# Designing a minibinder against a cyclophilin TM1367-like domain

How can a helix cover exposed hydrophobic side chains while satisfying the polar groups scattered among them? That is the problem posed by a patch of strands and loops on the target, a cyclophilin TM1367-like domain-containing protein from the TACK group.

Target sequence: MKERVEGIESYIVTLRWEGADDTVQLELIRHLSPITIERFYRSLPIRSMVVSSGELIYISAPIETRSEKTRNSMRKGHVAYSISKKMLLIALSDIRLSEPINPMGKVISGMELIRGLRTGMNVELVRS

Starting binder, 68 residues: DLQEIKEELIGLLARFMQKMYRGELNDEEARRLMRRFRRLRRRGDPNDEEFREIEREMEEAARRFRSQ

A model of the two together, with the target as the first chain:
Amino acid sequence: MKERVEGIESYIVTLRWEGADDTVQLELIRHLSPITIERFYRSLPIRSMVVSSGELIYISAPIETRSEKTRNSMRKGHVAYSISKKMLLIALSDIRLSEPINPMGKVISGMELIRGLRTGMNVELVRS
Amino acid sequence: DLQEIKEELIGLLARFMQKMYRGELNDEEARRLMRRFRRLRRRGDPNDEEFREIEREMEEAARRFRSQ
Repeated sequence: MKERVEGIESYIVTLRWEGADDTVQLELIRHLSPITIERFYRSLPIRSMVVSSGELIYISAPIETRSEKTRNSMRKGHVAYSISKKMLLIALSDIRLSEPINPMGKVISGMELIRGLRTGMNVELVRS
Repeated sequence: DLQEIKEELIGLLARFMQKMYRGELNDEEARRLMRRFRRLRRRGDPNDEEFREIEREMEEAARRFRSQ
């Protein structure tokens, strides 16, 4: 009998910035990219500057990792890691990418706040 | 591929801004990054709104750097 729920192998990460009414919560689902997620989580807190392309939010997060079950697309609200750019990606819409990315998880609260992020804003990623 | 060019332009913008934020960007590096950005931008779509937004953000970042 399986007594474990998928959520017990997840990390919750808070994304926050000055001026937001509340915080954003990300769920990192360990089995998607175990090495990347563990190293990312252990590197928290991370303070970084956002770049927005309208379809994606990019957050610099220089960690050492490798390809893990890579994909070339993201669904809206999903979180992934770009090895080539060393950045966390958050998708604002369904998008195909020219590079492979390591899937990491999804936004579980505060998606409306993420749409307010603009290039040049400073953000912090912390353990919840 | 226009998506690949867009992604590379974003990478250059992010590198420029991150170095500026950390106080690690000097004039020579700023000029090199901007030259690479402009060269790559010419291969993009001049009328696409996303390309124009990325270019506008890079120009703003460069202006901010020079005003320090």

All structures here are computed, and each mutation's effect is inferred from the predicted interface rather than measured. Every step modifies the working design, the best so far, and is compared with it. Mutated residues belong to the binder, and their contact partners to the target.

1. What does p.Gln3Asn do to a helix 1 residue that grazes target Arg96 and Ser98? It is predicted to be damaging. Asn3 brushes only Ser98, though such faint contacts hardly explain the result.

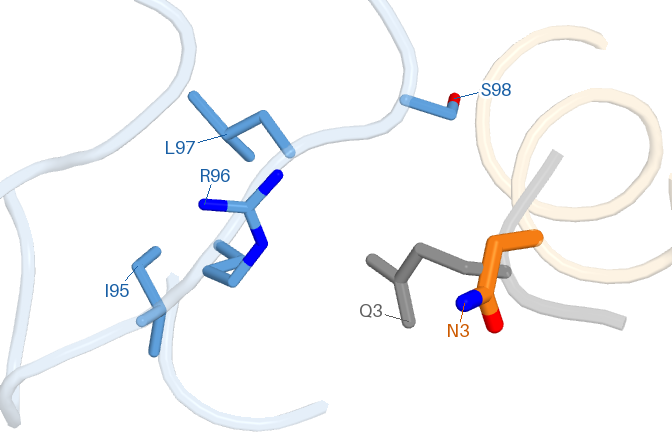
Binder p.Gln3Asn, old side chain gray and new orange, with target Ile95, Arg96, Leu97 and Ser98 in blue. In every panel, a dashed line is a polar contact in that particular model; some don't hold up in repeat predictions, and the text doesn't count them.

2. In helix 1, Ile10 rests on target Tyr58, and Met17 on Met49 and Thr119. What follows from p.Ile10Gln with p.Met17Leu? The pair is predicted to be severely damaging. No reliable binding arrangement emerges; added polarity or altered branching could be responsible.

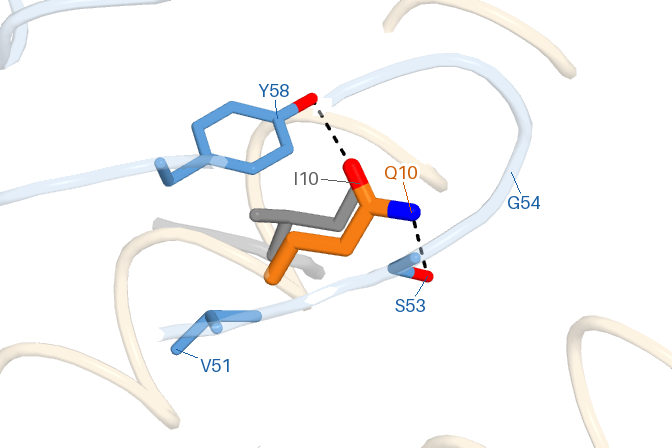
Binder p.Ile10Gln with target Val51, Ser53 and Tyr58.

3. Gln18 lies against target Ser60. How does p.Gln18Leu fare? The prediction is that it is damaging. The binder's placement becomes uncertain, perhaps because leucine offers this polar spot no hydrogen-bonding group.

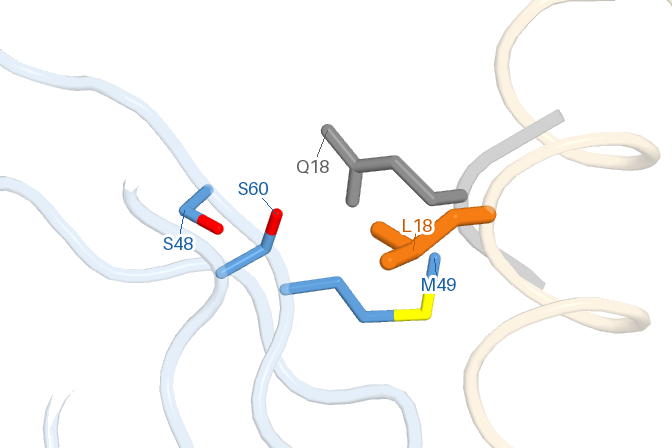
Binder p.Gln18Leu beside target Ser48, Met49 and Ser60.

4. Leu13 contacts target Val51, while Met17 meets Met49 and Thr119. What about p.Leu13Met with p.Met17Phe? Together they are predicted to be damaging. The model cannot place the binder confidently, suggesting that hydrophobicity alone is insufficient, though neither mutation is isolated.

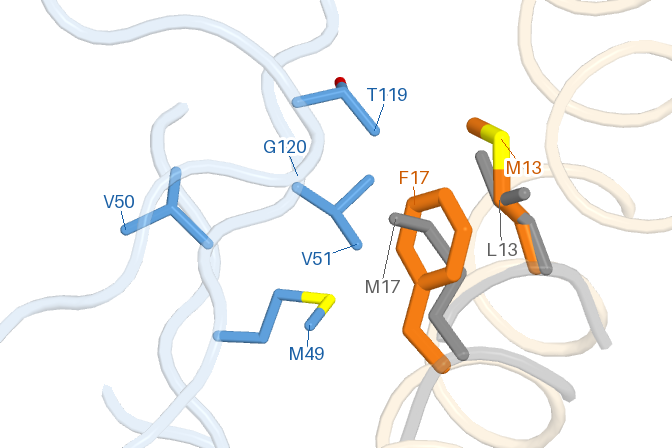
Binder p.Leu13Met and p.Met17Phe with target Met49, Val51 and Thr119.

5. Gln18 touches target Ser60, and Glu50 in helix 3 sits near the like-charged target Glu55. What happens with p.Gln18Asn and p.Glu50Ile? The combination is predicted to be highly advantageous, and both enter the working design. Asn18 contacts Met49 and Ser60 and hydrogen-bonds to the Met49 backbone, while Ile50 grazes Ser53. Binder Ile10 gains contact with target Val51, binder Tyr21 reaches Ser48, and binder Arg22 hydrogen-bonds to Ser60. A better-placed amide, relief of charge repulsion or both may account for the gain.

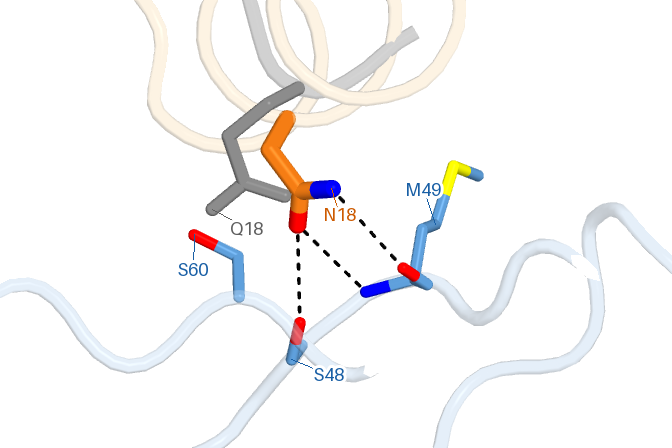
Binder p.Gln18Asn with target Ser48, Met49 and Ser60.

6. Glu7 in helix 1 lies against target loop residues Leu97 and Ser98, near Glu99, and hydrogen-bonds to Ser98's backbone and side chain. What does p.Glu7Asp do? This shortening is predicted to be severely damaging. Asp7 keeps only the bond to the serine side chain, although binder Ala14 gains contact with Val51. Since the charge is unchanged, reach probably matters.

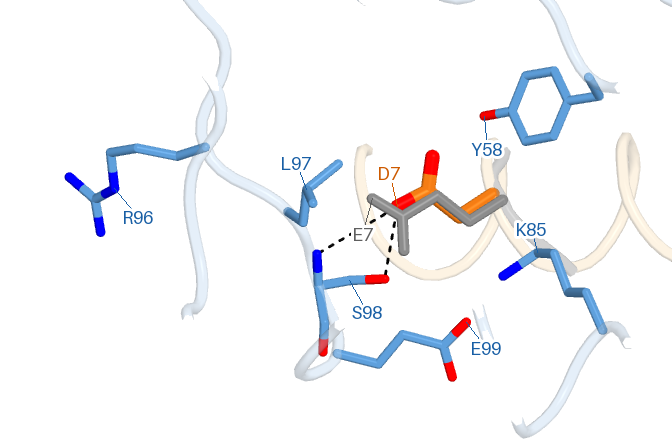
Binder p.Glu7Asp beside target Leu97, Ser98 and Glu99.

7. Met17 covers target Met49 and Thr119. How does the similarly sized p.Met17Gln compare? It is expected to be highly damaging. Gln17 only skims these residues and their neighbors, and binder Arg22 loses its bond to Ser60. An amide seems a poor substitute for methionine's nonpolar surface.

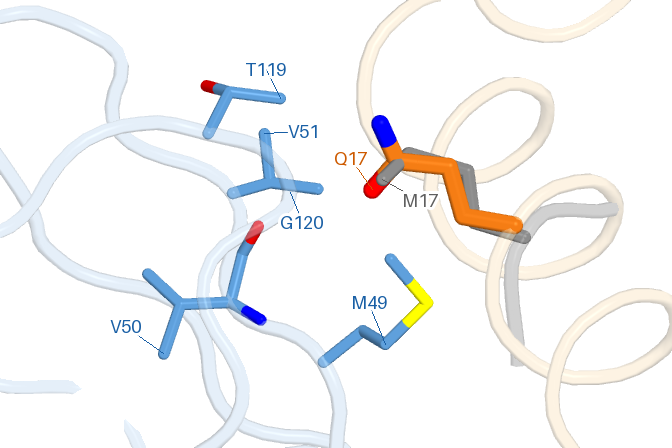
Binder p.Met17Gln with target Met49, Val51 and Thr119.

8. Ile10 touches target Val51 and Tyr58; Asn18 meets Met49 and Ser60. What comes of p.Ile10Ala with p.Asn18His? A severely damaging effect is predicted. Ala10 retains only Tyr58, and His18 only Ser60. Binder Arg22 loses its bonds to Ser60 and the Arg47 backbone. The lost hydrogen bonds may outweigh two gains: a salt bridge from binder Glu8 to Lys85, and binder Ala14's contact with Val51.

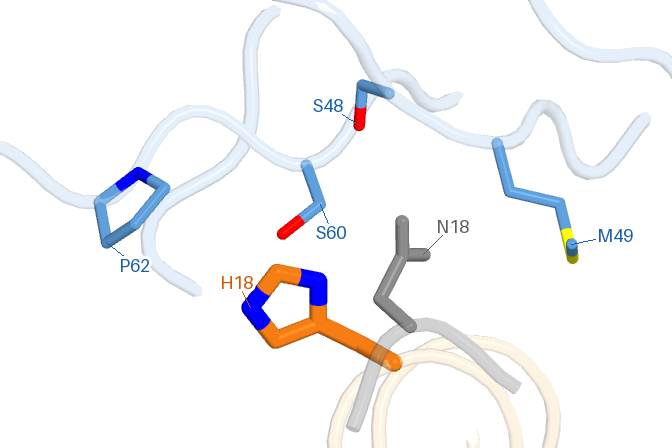
Binder p.Asn18His with target Met49, Ser60 and Pro62.

9. Gln3 now brushes target Ile95 and Arg96, and Asn18 bonds to the Met49 backbone. How do p.Gln3Arg and p.Asn18Leu fare? They are predicted to be highly damaging, leaving no dependable model of the complex. Leucine's side chain cannot make that bond, but the arginine may also contribute.

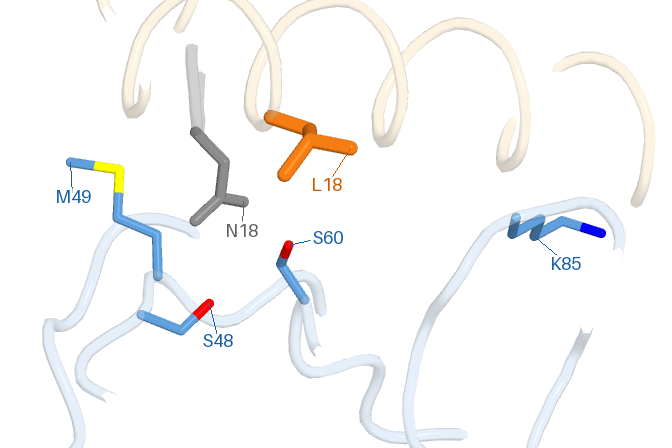
Binder p.Asn18Leu beside target Met49, Ser60 and Lys85.

10. Arg22 in helix 1 hydrogen-bonds to target Ser60 and the Arg47 backbone, while Ile50 grazes Ser53. What do p.Arg22His and p.Ile50His change? They are predicted to be tolerated, with essentially no change, and are not carried forward. His22 keeps the backbone bond and His50 still grazes Ser53, suggesting that the bond to Ser60 is dispensable.

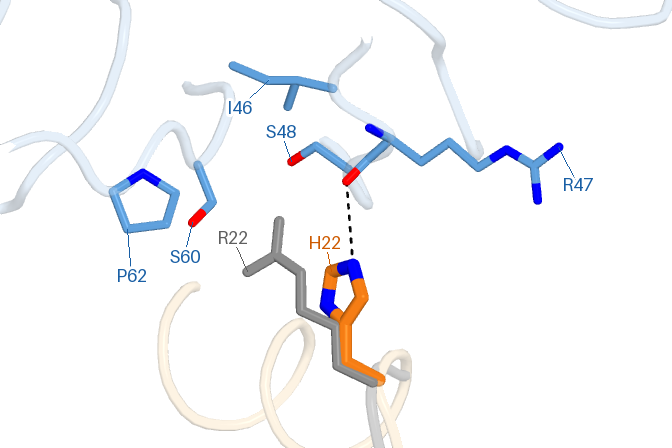
Binder p.Arg22His with target Arg47, Ser48 and Ser60.

11. Glu57 in helix 3 rests against target Thr119. What is the effect of p.Glu57Tyr? The mutation is predicted to be severely damaging. Tyr57 still meets Thr119, so the contacts do not explain why.

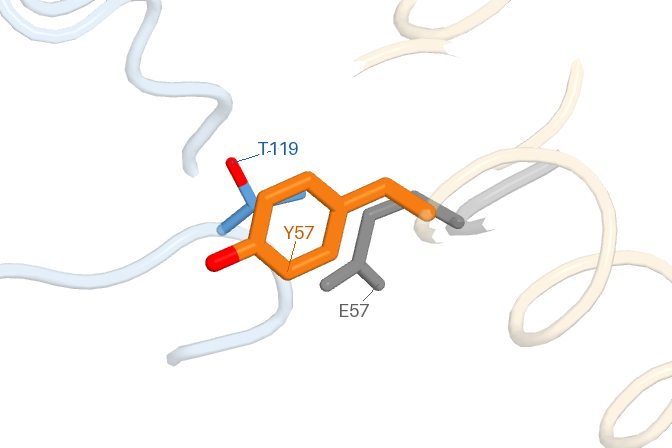
Binder p.Glu57Tyr beside target Thr119.

12. And p.Glu57Phe, at the same contact with Thr119? It too is predicted to be severely damaging. Phe57 keeps that contact, but binder Tyr21 loses Ser48 and binder Arg22 its bond to Ser60. Both aromatic replacements add bulk and remove a negative charge, either of which might matter.

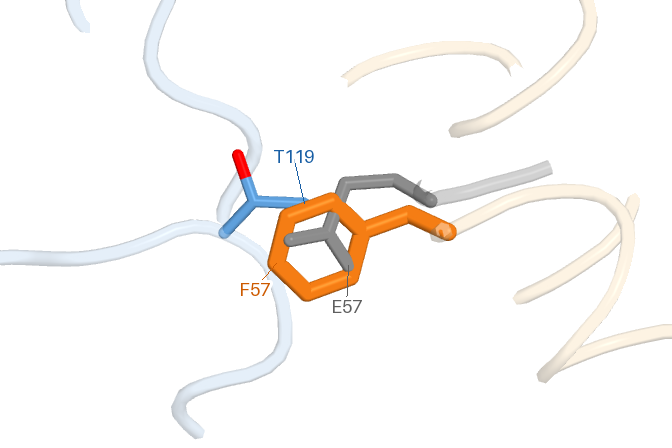
Binder p.Glu57Phe beside target Thr119.

13. With Ile10 on target Val51 and Tyr58, and Asn18 on Met49 and Ser60, what do p.Ile10Ala and p.Asn18Trp bring? The predicted effect is highly damaging. Ala10 keeps Tyr58, and Trp18 spreads over Ser48, Ser60 and Pro62 without bonding to Met49. Binder Ala14 gains Val51, while binder Tyr21 loses Ser48 and Asn122. The large ring may disturb the neighboring fit.

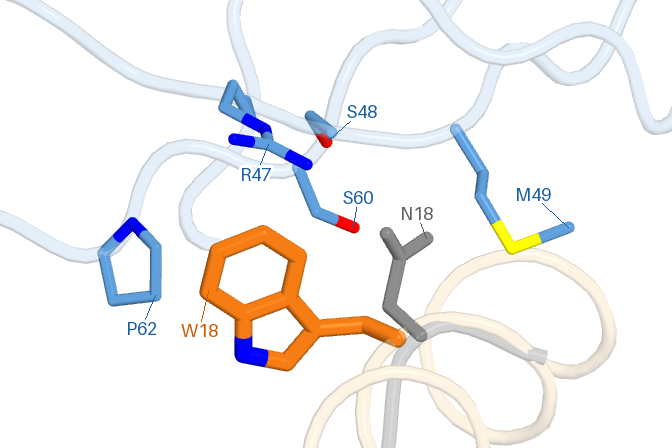
Binder p.Asn18Trp with target Ser48, Met49, Ser60 and Pro62.

14. Glu7 engages target Leu97 and Ser98, and Gly11 scarcely reaches Lys85. What follows from p.Glu7Ala with p.Gly11Gln? The pair is expected to be severely damaging, and the binder's position is unresolved. Alanine cannot supply glutamate's hydrogen bonds, though crowding by glutamine is also possible.

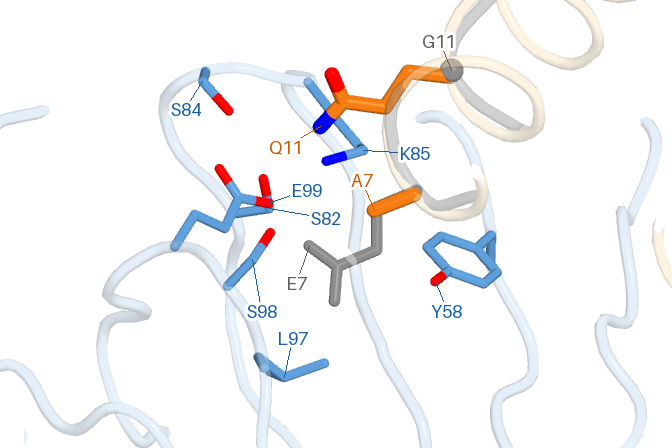
Binder p.Glu7Ala and p.Gly11Gln, overlaid on the earlier design's pose, with target Lys85, Leu97 and Ser98.

15. Arg22 bonds to target Arg47 and Ser60. How does p.Arg22Val fare? It is predicted to be highly damaging. Val22 makes no consistent target contact, and binder Asn18 loses both its packing and its bond with Met49. Position 22 may help hold this end of the helix against the strand.

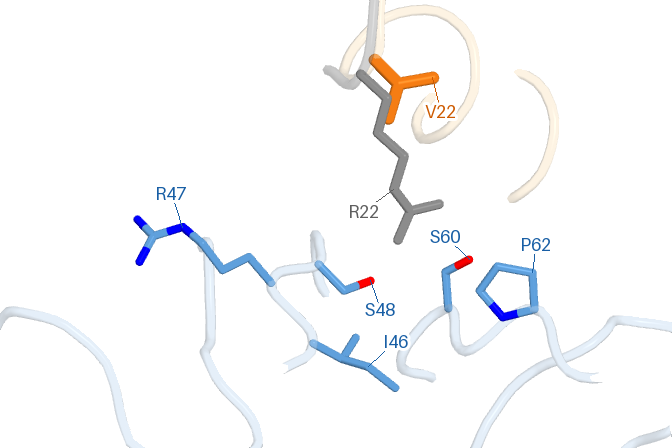
Binder p.Arg22Val with target Arg47, Ser48 and Ser60.

16. Ile10 lies on target Val51 and Tyr58. What does p.Ile10Ala do alone? It is predicted to be advantageous and joins the working design. Ala10 retains Tyr58, binder Ala14 meets Val51, and binder Ile50 settles against Ser53. The smaller side chain may let the helices seat more closely. In hindsight, the position 18 mutations probably caused the losses in steps 8 and 13.

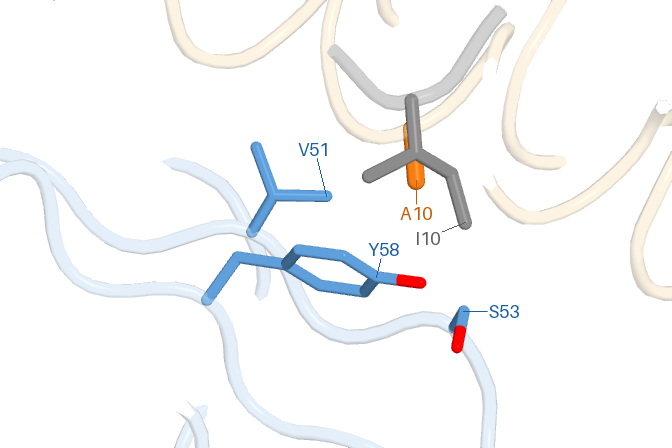
Binder p.Ile10Ala with target Val51, Ser53 and Tyr58.

17. Arg22 still bonds to target Ser60 and the Arg47 backbone. What about p.Arg22Gln? The change is predicted to be damaging. Gln22 merely brushes Arg47 and makes neither bond, so polarity apparently needs suitable geometry too.

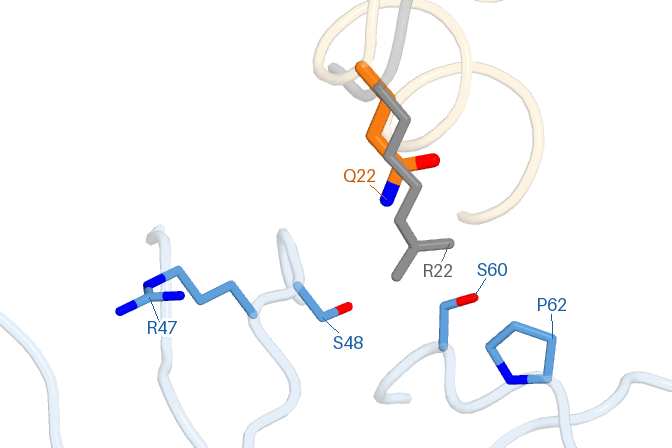
Binder p.Arg22Gln beside target Arg47, Ser48 and Ser60.

The best design overall carries p.Ile10Ala, p.Gln18Asn and p.Glu50Ile. Together they are predicted to be highly advantageous relative to the start, with a confidently modelled interface.

Final sequence: DLQEIKEELAGLLARFMNKMYRGELNDEEARRLMRRFRRLRRRGDPNDEIFREIEREMEEAARRFRSQ

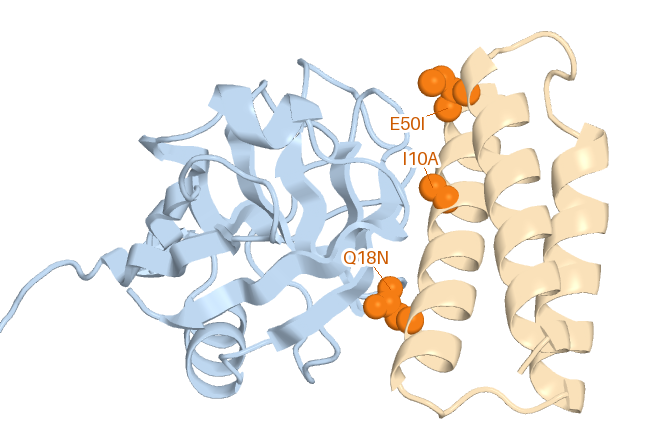
The final complex, target pale blue and binder pale orange, with side chains that differ from the start as orange spheres.

The predictions favor an interface carried by helix 1, with a nonpolar middle flanked by hydrogen bonds. In the middle, binder Ala10, Leu13, Ala14, Met17 and Tyr21 cover target Tyr58, Val51, Met87 and Met49. Alanine is preferred to isoleucine at position 10, and methionine to polar glutamine at 17. On one side, binder Glu7 has the length to bond with the backbone and side chain of target Ser98. On the other, the short amide of binder Asn18 meets the Met49 backbone, and arginine, or apparently histidine, at 22 meets the Arg47 backbone.

On helix 3, the predictions favor keeping Glu57 and possibly removing the acid at 50. They disfavor shortening Glu7, leucine or rings at 18, valine or glutamine at 22, and aromatic side chains at 57.